The target was the GRAM domain-containing protein from Vagococcus silagei.

Target sequence: MNTYFTLNTLNSSQTSFALLSIDDSYLILKITTGRLKKEKKIISLKDAQHIGMDSYHTSKRLFIVIGNETYFFYENGAGVIHYLYKHLSQITEVKKYA

Starting minibinder sequence: NSSESSAAEARALLNLARMIQEGSNEGYMEQFILFSRIVRGSDLSEEQIREAKQSVRDRRAALVAAGEPANAAKIRVFDQMFAFLEEKERQLQQ

The predicted pose of the binder on its target:
């Protein structure tokens, strides 16, 4: 599933598209655009400090805080945030914010 | 509610403040916006709020001590983060 996300590290902020998949307790991003093109990010959901979903303007957003990284996933019209919420909630707690 | 949920949120706030202060990423405004959403939408205890306020204060002081003009906008962000925590604290005391 194609996703639009921002990755904030200590020293960079990069917005990209990626092919998203879930394997067991791992969220896998095969990045297709930007400075991180052709890179793969693997997010261990067991190591996430906090996962939440909020409403940003008229769209839903999902975020993951893990180590020195913050991932922001934005709705792109294909229902990716609902997909993430449904599957990640089966693995770990995902807090809904108003 | 649940102490597990608020503990995770409290740790996330401390980590966000750390990443914003220690990092050099140009997208720290997204982390600041997230900080404000967590503060407003969580059931933090007074102790957790005090801890977050202390961390925000200490990290602001570190930015000021570094003396770099480029930190001016970031210092204002820390002032806003502190204000969100103070507002939350007042709401708990009502």
């Amino acid at each position: 599933m194609n996703t639009y996300f921002t990755l904030n590290t200590l020293n960079s902020s990069q917005t990209s598209f990626a092919l998203l998949s879930i394997d067991d307790s791992y969220l896998i991003l095969k990045i297709t655009t930007g400075r991180l093109k052709k890179e793969k990010k693997i997010i261990s959901l067991k190591d996430a400090q906090h996962i939440g979903m909020d409403s940003y303007h008229t769209s839903k957003r999902l975020f993951i805080v893990i180590g020195n990284e913050t991932y922001f996933f934005y709705e792109n019209g294909a229902g990716v945030i609902h997909y993430l919420y449904k599957h990640l909630s089966q693995i770990t707690e995902v807090k809904k914010y108003a | 509610n649940s102490s597990e949920s608020s503990a995770a949120e409290a740790r996330a706030l401390l980590n966000l403040a750390r990443m914003i202060q220690e990092g050099s990423n140009e997208g720290y405004m997204e982390q600041f916006i997230l900080f404000s959403r967590i503060v407003r939408g969580s059931d933090l205890s007074e102790e957790q709020i005090r801890e977050a306020k202390q961390s925000v204060r200490d990290r602001r002081a570190a930015l000021v001590a570094a003396g770099e003009p480029a930190n001016a906008a970031k210092i204002r962000v820390f002032d806003q983060m502190f204000a969100f925590l103070e507002e939350k604290e007042r709401q708990l005391q009502q």

Every effect reported here rests on a computed assessment of a predicted complex; neither structures nor outcomes were measured.

The first mutant combined the binder substitutions E26→K and G41→S and was predicted to be strongly deleterious. Loop residue E26 had no stable partner on the target, while G41, in helix 2, grazed the target's K95 and Y97. The mutant could not be placed reliably, and the effects of reversing a charge and enlarging a glycine could not be separated.

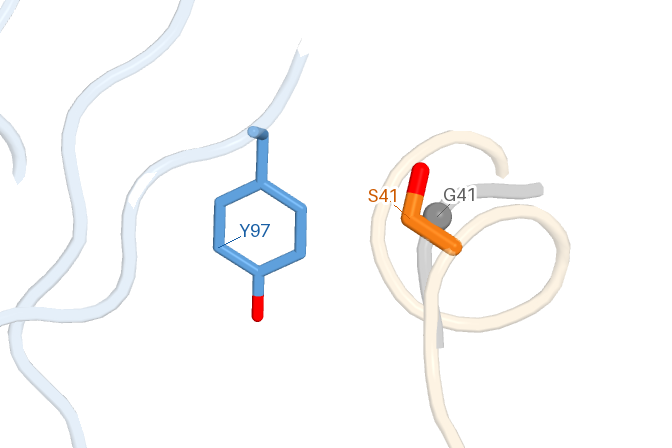
G41→S near target Y97, with the old side chain gray, the new one orange and target residues blue. Each close-up shows one of several predicted models, with close polar atoms joined by dashes; the text counts only contacts that most of the models share.

Q31→L, in helix 2, came out ahead in the prediction and became the current lead. The glutamine had rested against target N8 and hydrogen-bonded to T70. Leucine gave up that bond but lay against N8, T70 and F72, suggesting that this patch rewarded nonpolar packing. Elsewhere, binder M19 reached target T9 and binder D43 formed a salt bridge with K95, although binder I38 lost touch with Y97.

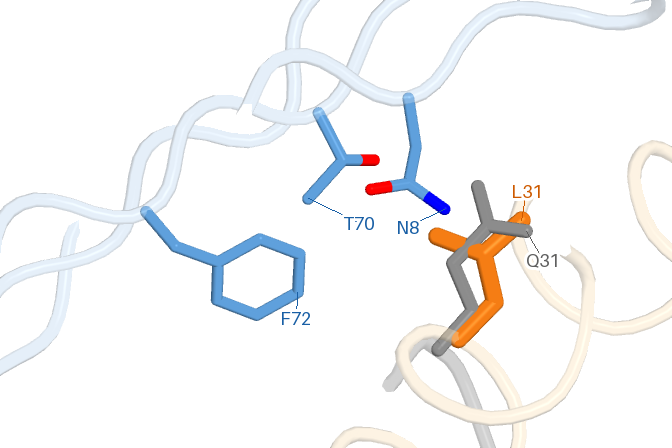
Q31→L with target N8, T70 and F72.

Introducing M19→L and R37→E put the next mutant far behind the current lead in the prediction, with no dependable binding geometry. M19, in helix 1, had lain against target T9, L10, N68 and E69, which a shorter, branched leucine might not span. R37, in helix 2, had formed a salt bridge with target D54 and a hydrogen bond to the S55 backbone, and glutamate would be expected to repel D54. Either change could have been responsible.

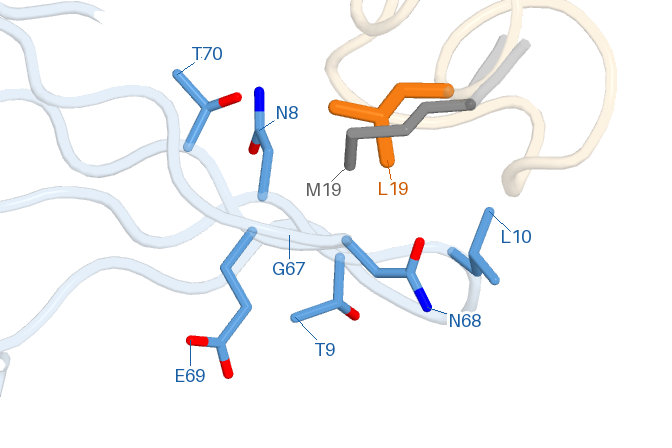
M19→L with target N8 to L10 and G67 to T70.

E9→R with G41→F was predicted to be highly deleterious, leaving the complex unresolved. From helix 1, E9 had contacted target H50, paired with K95 and hydrogen-bonded to Y97. Arginine would bring a like charge toward K95, while phenylalanine at binder position 41 might crowd the same area.

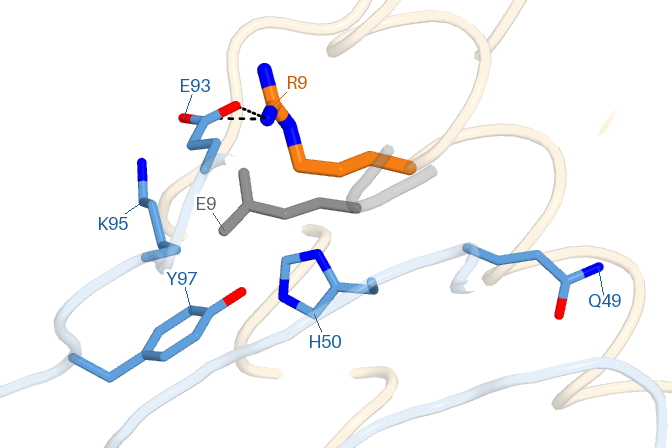
E9→R with target Q49, H50, E93, K95 and Y97.

The helix 1 pair S5→K and A8→Y also came out far behind in the prediction. S5 had hydrogen-bonded to target E93, and A8 had brushed Q49 and H50. Both replacements were much larger, so crowding was plausible, but no reliable complex emerged to show it.

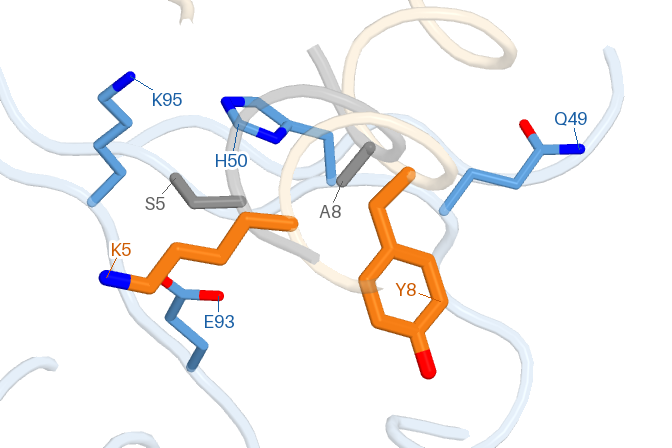
S5→K and A8→Y with target Q49, H50, E93 and K95.

M19→H, made alone, had a large deleterious effect in the prediction and gave no convincing placement. A rigid, polar ring probably could not follow the surface of target T9, L10, N68 and E69 as the flexible methionine had.

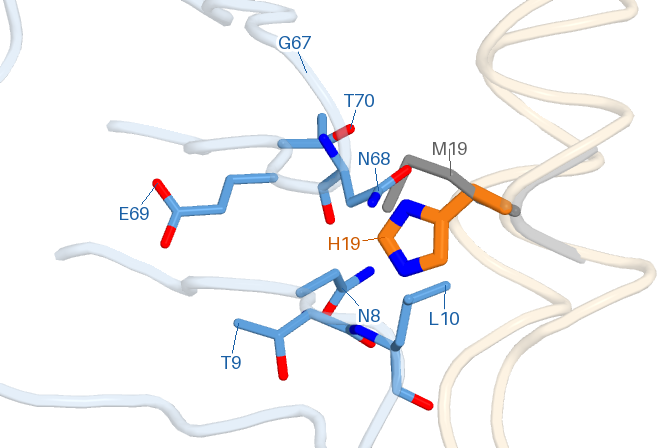
M19→H with target N8 to L10 and G67 to T70.

With L31→S and D43→Q, the prediction fell far behind the current lead, and the binder's position became uncertain. Serine would cover little of the leucine's footprint on target N8, T70 and F72, and a neutral glutamine could not keep loop residue D43's salt bridge to K95. The cost of each remained unknown.

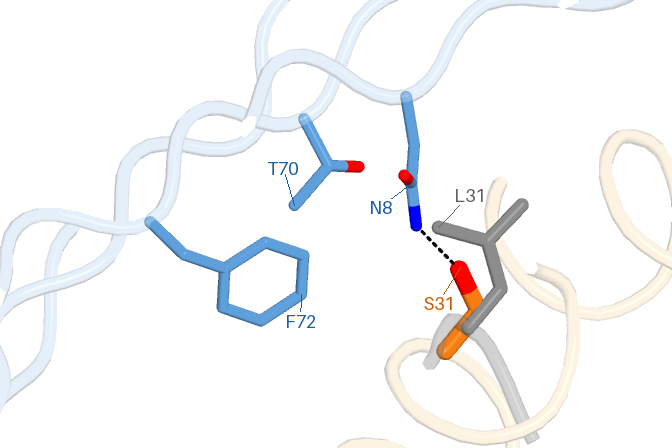
L31→S with target N8, T70 and F72.

A8→S and N15→T, both in helix 1, were together predicted to be beneficial and were carried forward in the current lead. Where alanine had only skimmed the target, S8 nestled against H50 and hydrogen-bonded to it. T15 kept the asparagine's bond to target Q49, lost its bond to the G67 backbone and added packing against Q49 and V65. Binder L31 meanwhile slipped away from F72. Small hydroxyl-bearing side chains seemed to suit this surface, though neither could be credited alone.

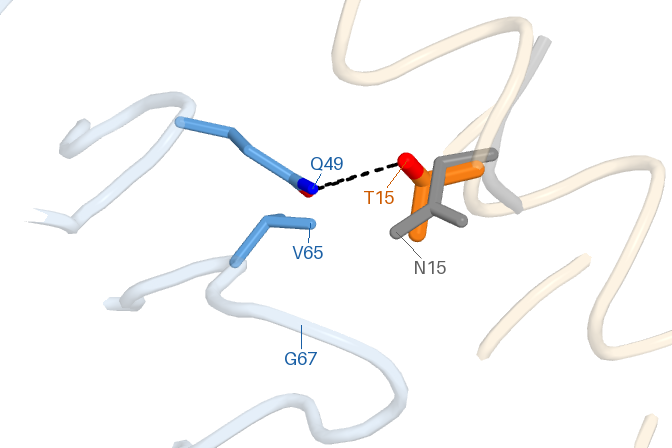
N15→T with target Q49, V65 and G67.

The mutant carrying E9→D and D43→S came out well behind in the prediction, by a large margin. The shorter D9 kept the salt bridge to target K95 and the bond to Y97 but no longer lay against H50, and S43 lost the other salt bridge to K95. Binder S8 also lost its packing against H50, and T15 its hold on Q49. New contacts from binder S5, L31 and I38 evidently did not compensate, suggesting that keeping a negative charge at position 9 was not enough in this combination.

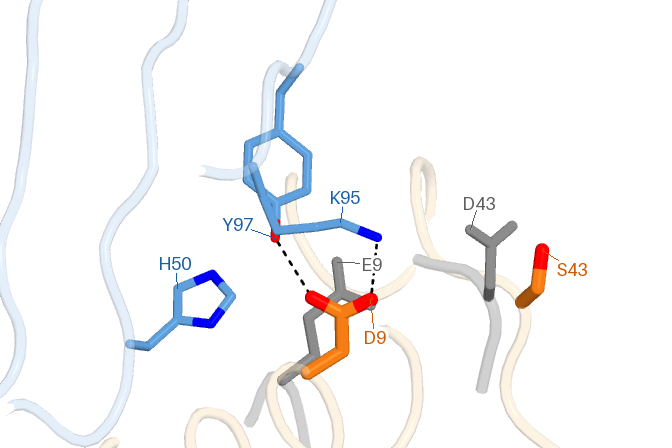
E9→D and D43→S with target H50, K95 and Y97.

E26→K on its own was predicted to be neutral and was not retained. Neither side chain engaged the target consistently. This pointed to G41→S as the likelier liability in the first mutant, although the background had since changed.

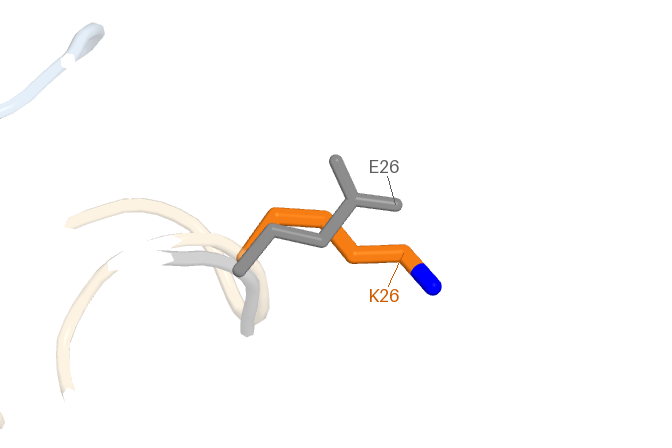
E26→K, with no target residue close enough to be drawn.

Pairing E9→D with R37→Q proved strongly deleterious in the prediction and yielded no trustworthy complex. Glutamine would remove the salt bridge to target D54, while aspartate would shorten the reach toward H50. Any relief from taking R37's positive charge away from nearby target R61 was apparently insufficient.

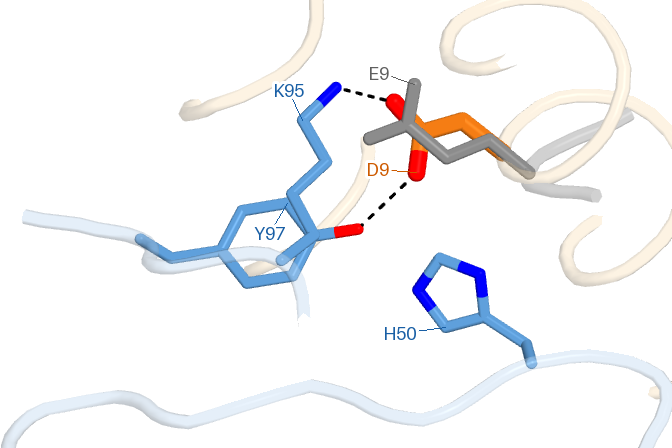
E9→D with target H50, K95 and Y97.

A17→M with E30→Q came out ahead in the prediction, and both joined the current lead. Position 17, in helix 1, made no lasting target contact before or after. In helix 2, E30 had formed a salt bridge with target R61 and leaned against F72, whereas Q30 only grazed T6, N8, S13 and F72. The local contacts therefore did not explain the gain. It may have come from a shift in fit, since binder M19 now also reached N8 and T70, and binder S24 hydrogen-bonded to N11.

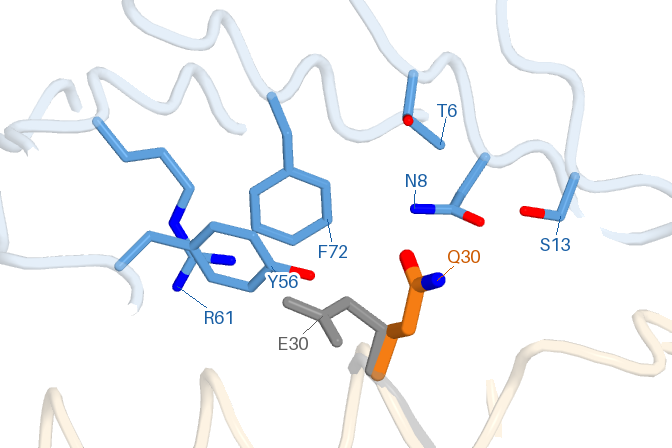
E30→Q with target T6, N8, S13, Y56, R61 and F72.

The loop substitution N25→Q was predicted to be neutral, leaving the current lead unchanged. Glutamine lost the asparagine's hydrogen bonds to the backbone of target T9 and S12, but kept the main-chain bond with L10 and lay against L10, N11 and S12. The added packing may have offset the lost bonds.

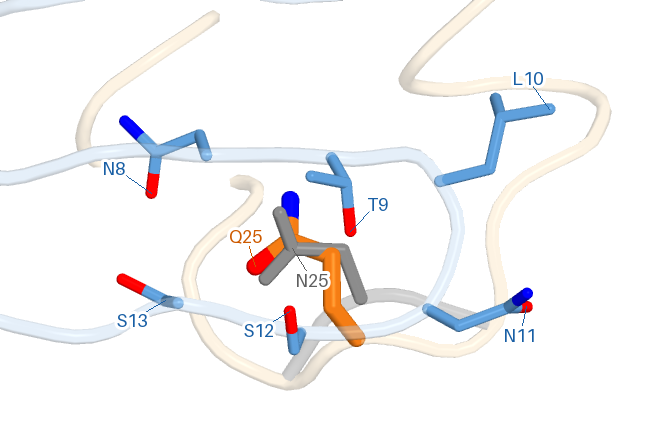
N25→Q with target N8 to S13.

E4→Q, early in helix 1, made no appreciable difference in the prediction and was set aside. The glutamate had no regular partner, and glutamine merely brushed target E93. Hydrogen bonds from binder S24 to N11 and from binder N25 to the S12 backbone disappeared without evident cost.

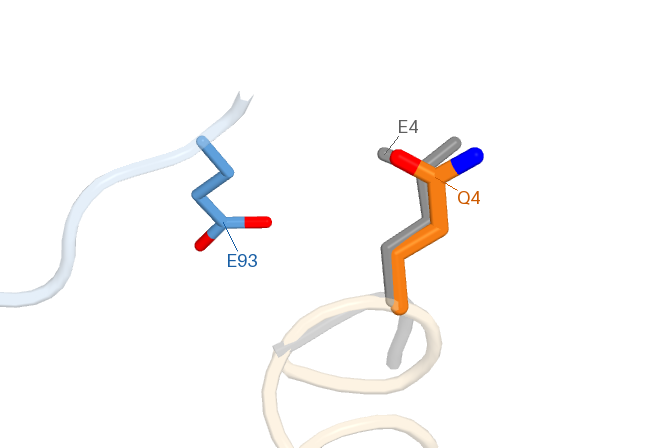
E4→Q with target E93.

S8→H plus L34→F was predicted to be severely deleterious, with no well-defined complex. S8 had bonded to target H50, and L34, in helix 2, had sat against F63 and F72. Either new ring might have been too bulky for a site already in close contact.

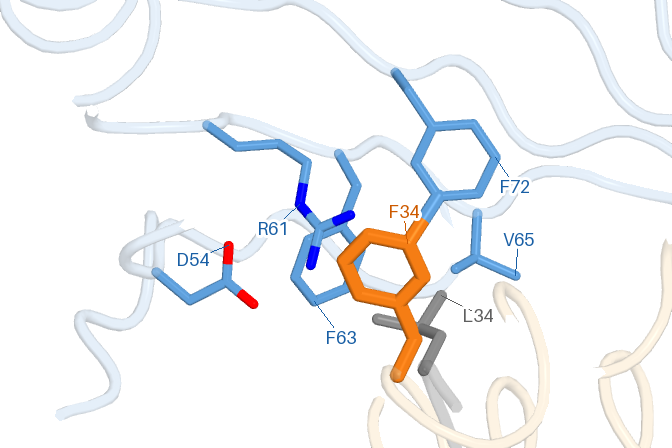
L34→F with target D54, R61, F63, V65 and F72.

E9→V and M19→Q together came out behind in the prediction. Valine still touched target K95 but lost the salt bridge, the Y97 bond and the H50 contact. Q19 hydrogen-bonded to target T70 and the backbone of G67 and E69, and stayed against N68 and E69, yet no longer covered N8, T9 and L10. Neighboring helix 1 contacts with H50, Q49 and V65 also rearranged or vanished. Glutamine's flexibility may have helped preserve a defined complex, but the new bonds did not appear to repay the combined losses.

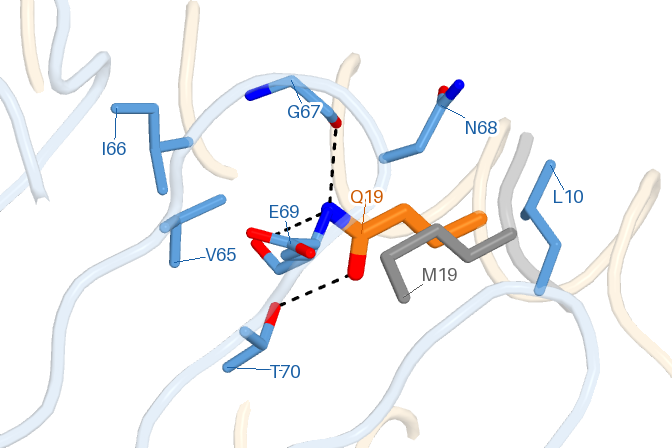
M19→Q with target L10 and V65 to T70.

T15→N and Q30→E, which restored two starting residues, left the mutant far behind in the prediction. N15 stayed against target V65 and bonded to the G67 backbone but lacked threonine's bond to Q49. E30 only skimmed N8 and F72, without recovering its salt bridge to R61. Binder M19 lost N8 and T70, and binder S24 its bond to N11. This supported keeping T15 and Q30 together, without showing which mattered more.

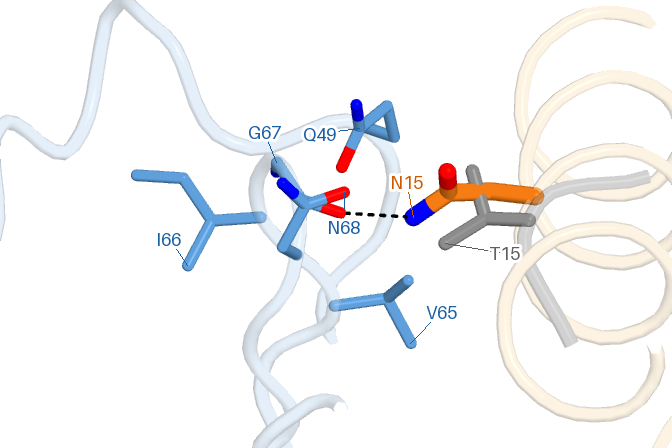
T15→N with target Q49 and V65 to N68.

For L16→R, in helix 1, the predicted effect was strongly deleterious, and no credible placement was found. Leucine had made only glancing contact with target T70, too little to explain the result. A long, charged side chain might have intruded on the interface or disturbed the binder's own packing.

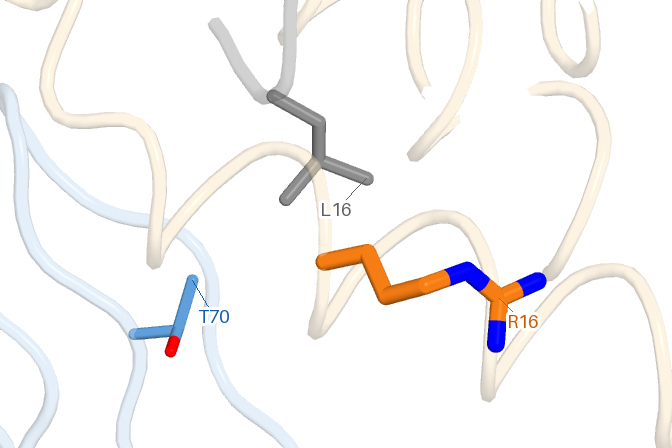
L16→R laid onto the earlier design's pose, with target T70.

The loop substitution S42→E came out far behind in the prediction, again without a reliable complex. Serine had lightly touched target K95 and Y97. Although glutamate might have been expected to pair with K95, it may instead have crowded the site or repelled the binder's acidic E9 and D43.

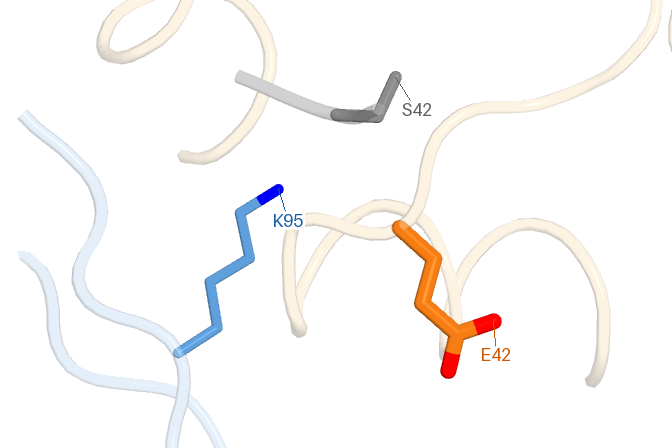
S42→E laid onto the earlier design's pose, with target K95.

The best design overall carried A8→S, N15→T, A17→M, E30→Q and Q31→L. It came out far ahead of the starting design in the prediction, with a confidently modelled interface.

Final sequence: NSSESSASEARALLTLMRMIQEGSNEGYMQLFILFSRIVRGSDLSEEQIREAKQSVRDRRAALVAAGEPANAAKIRVFDQMFAFLEEKERQLQQ

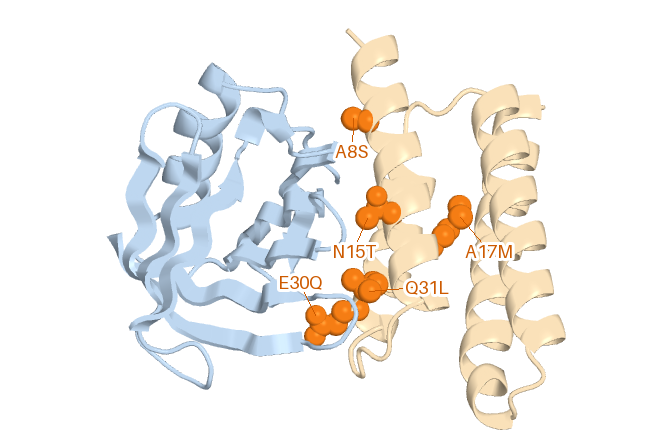
The whole final complex, with the target pale blue, the binder pale orange and side chains that differ from the start as orange spheres.

Against this target, the predictions favored a flexible, nonpolar methionine at binder position 19, spanning target N8 to L10 and N68 to T70, and leucine at 31 against N8 and T70. Binder L34 and I38 covered target F63, with L34 also reaching F72. Along helix 1, the favored combination had small hydroxyl-bearing residues at 8 and 15, facing H50 and Q49/V65, and glutamate at 9, reaching H50, K95 and Y97. The binder loop at 24 and 25 held target L10 through its backbone. Binder R37 and D43 supplied charges complementary to target D54 and K95, whereas neutral glutamine at 30 accompanied the better designs. The evidence for positions 8, 9, 15, 30, 34, 37 and 43 came only from paired substitutions.

The predictions disfavored histidine at binder position 19, arginine at 16 and glutamate at 42. Less directly, they argued against rings at 8 and 34, enlarging G41, shrinking L31, and disturbing the salt bridges of E9, R37 or D43. Positions 4, 25 and 26 tolerated the substitutions tried but offered no predicted gain.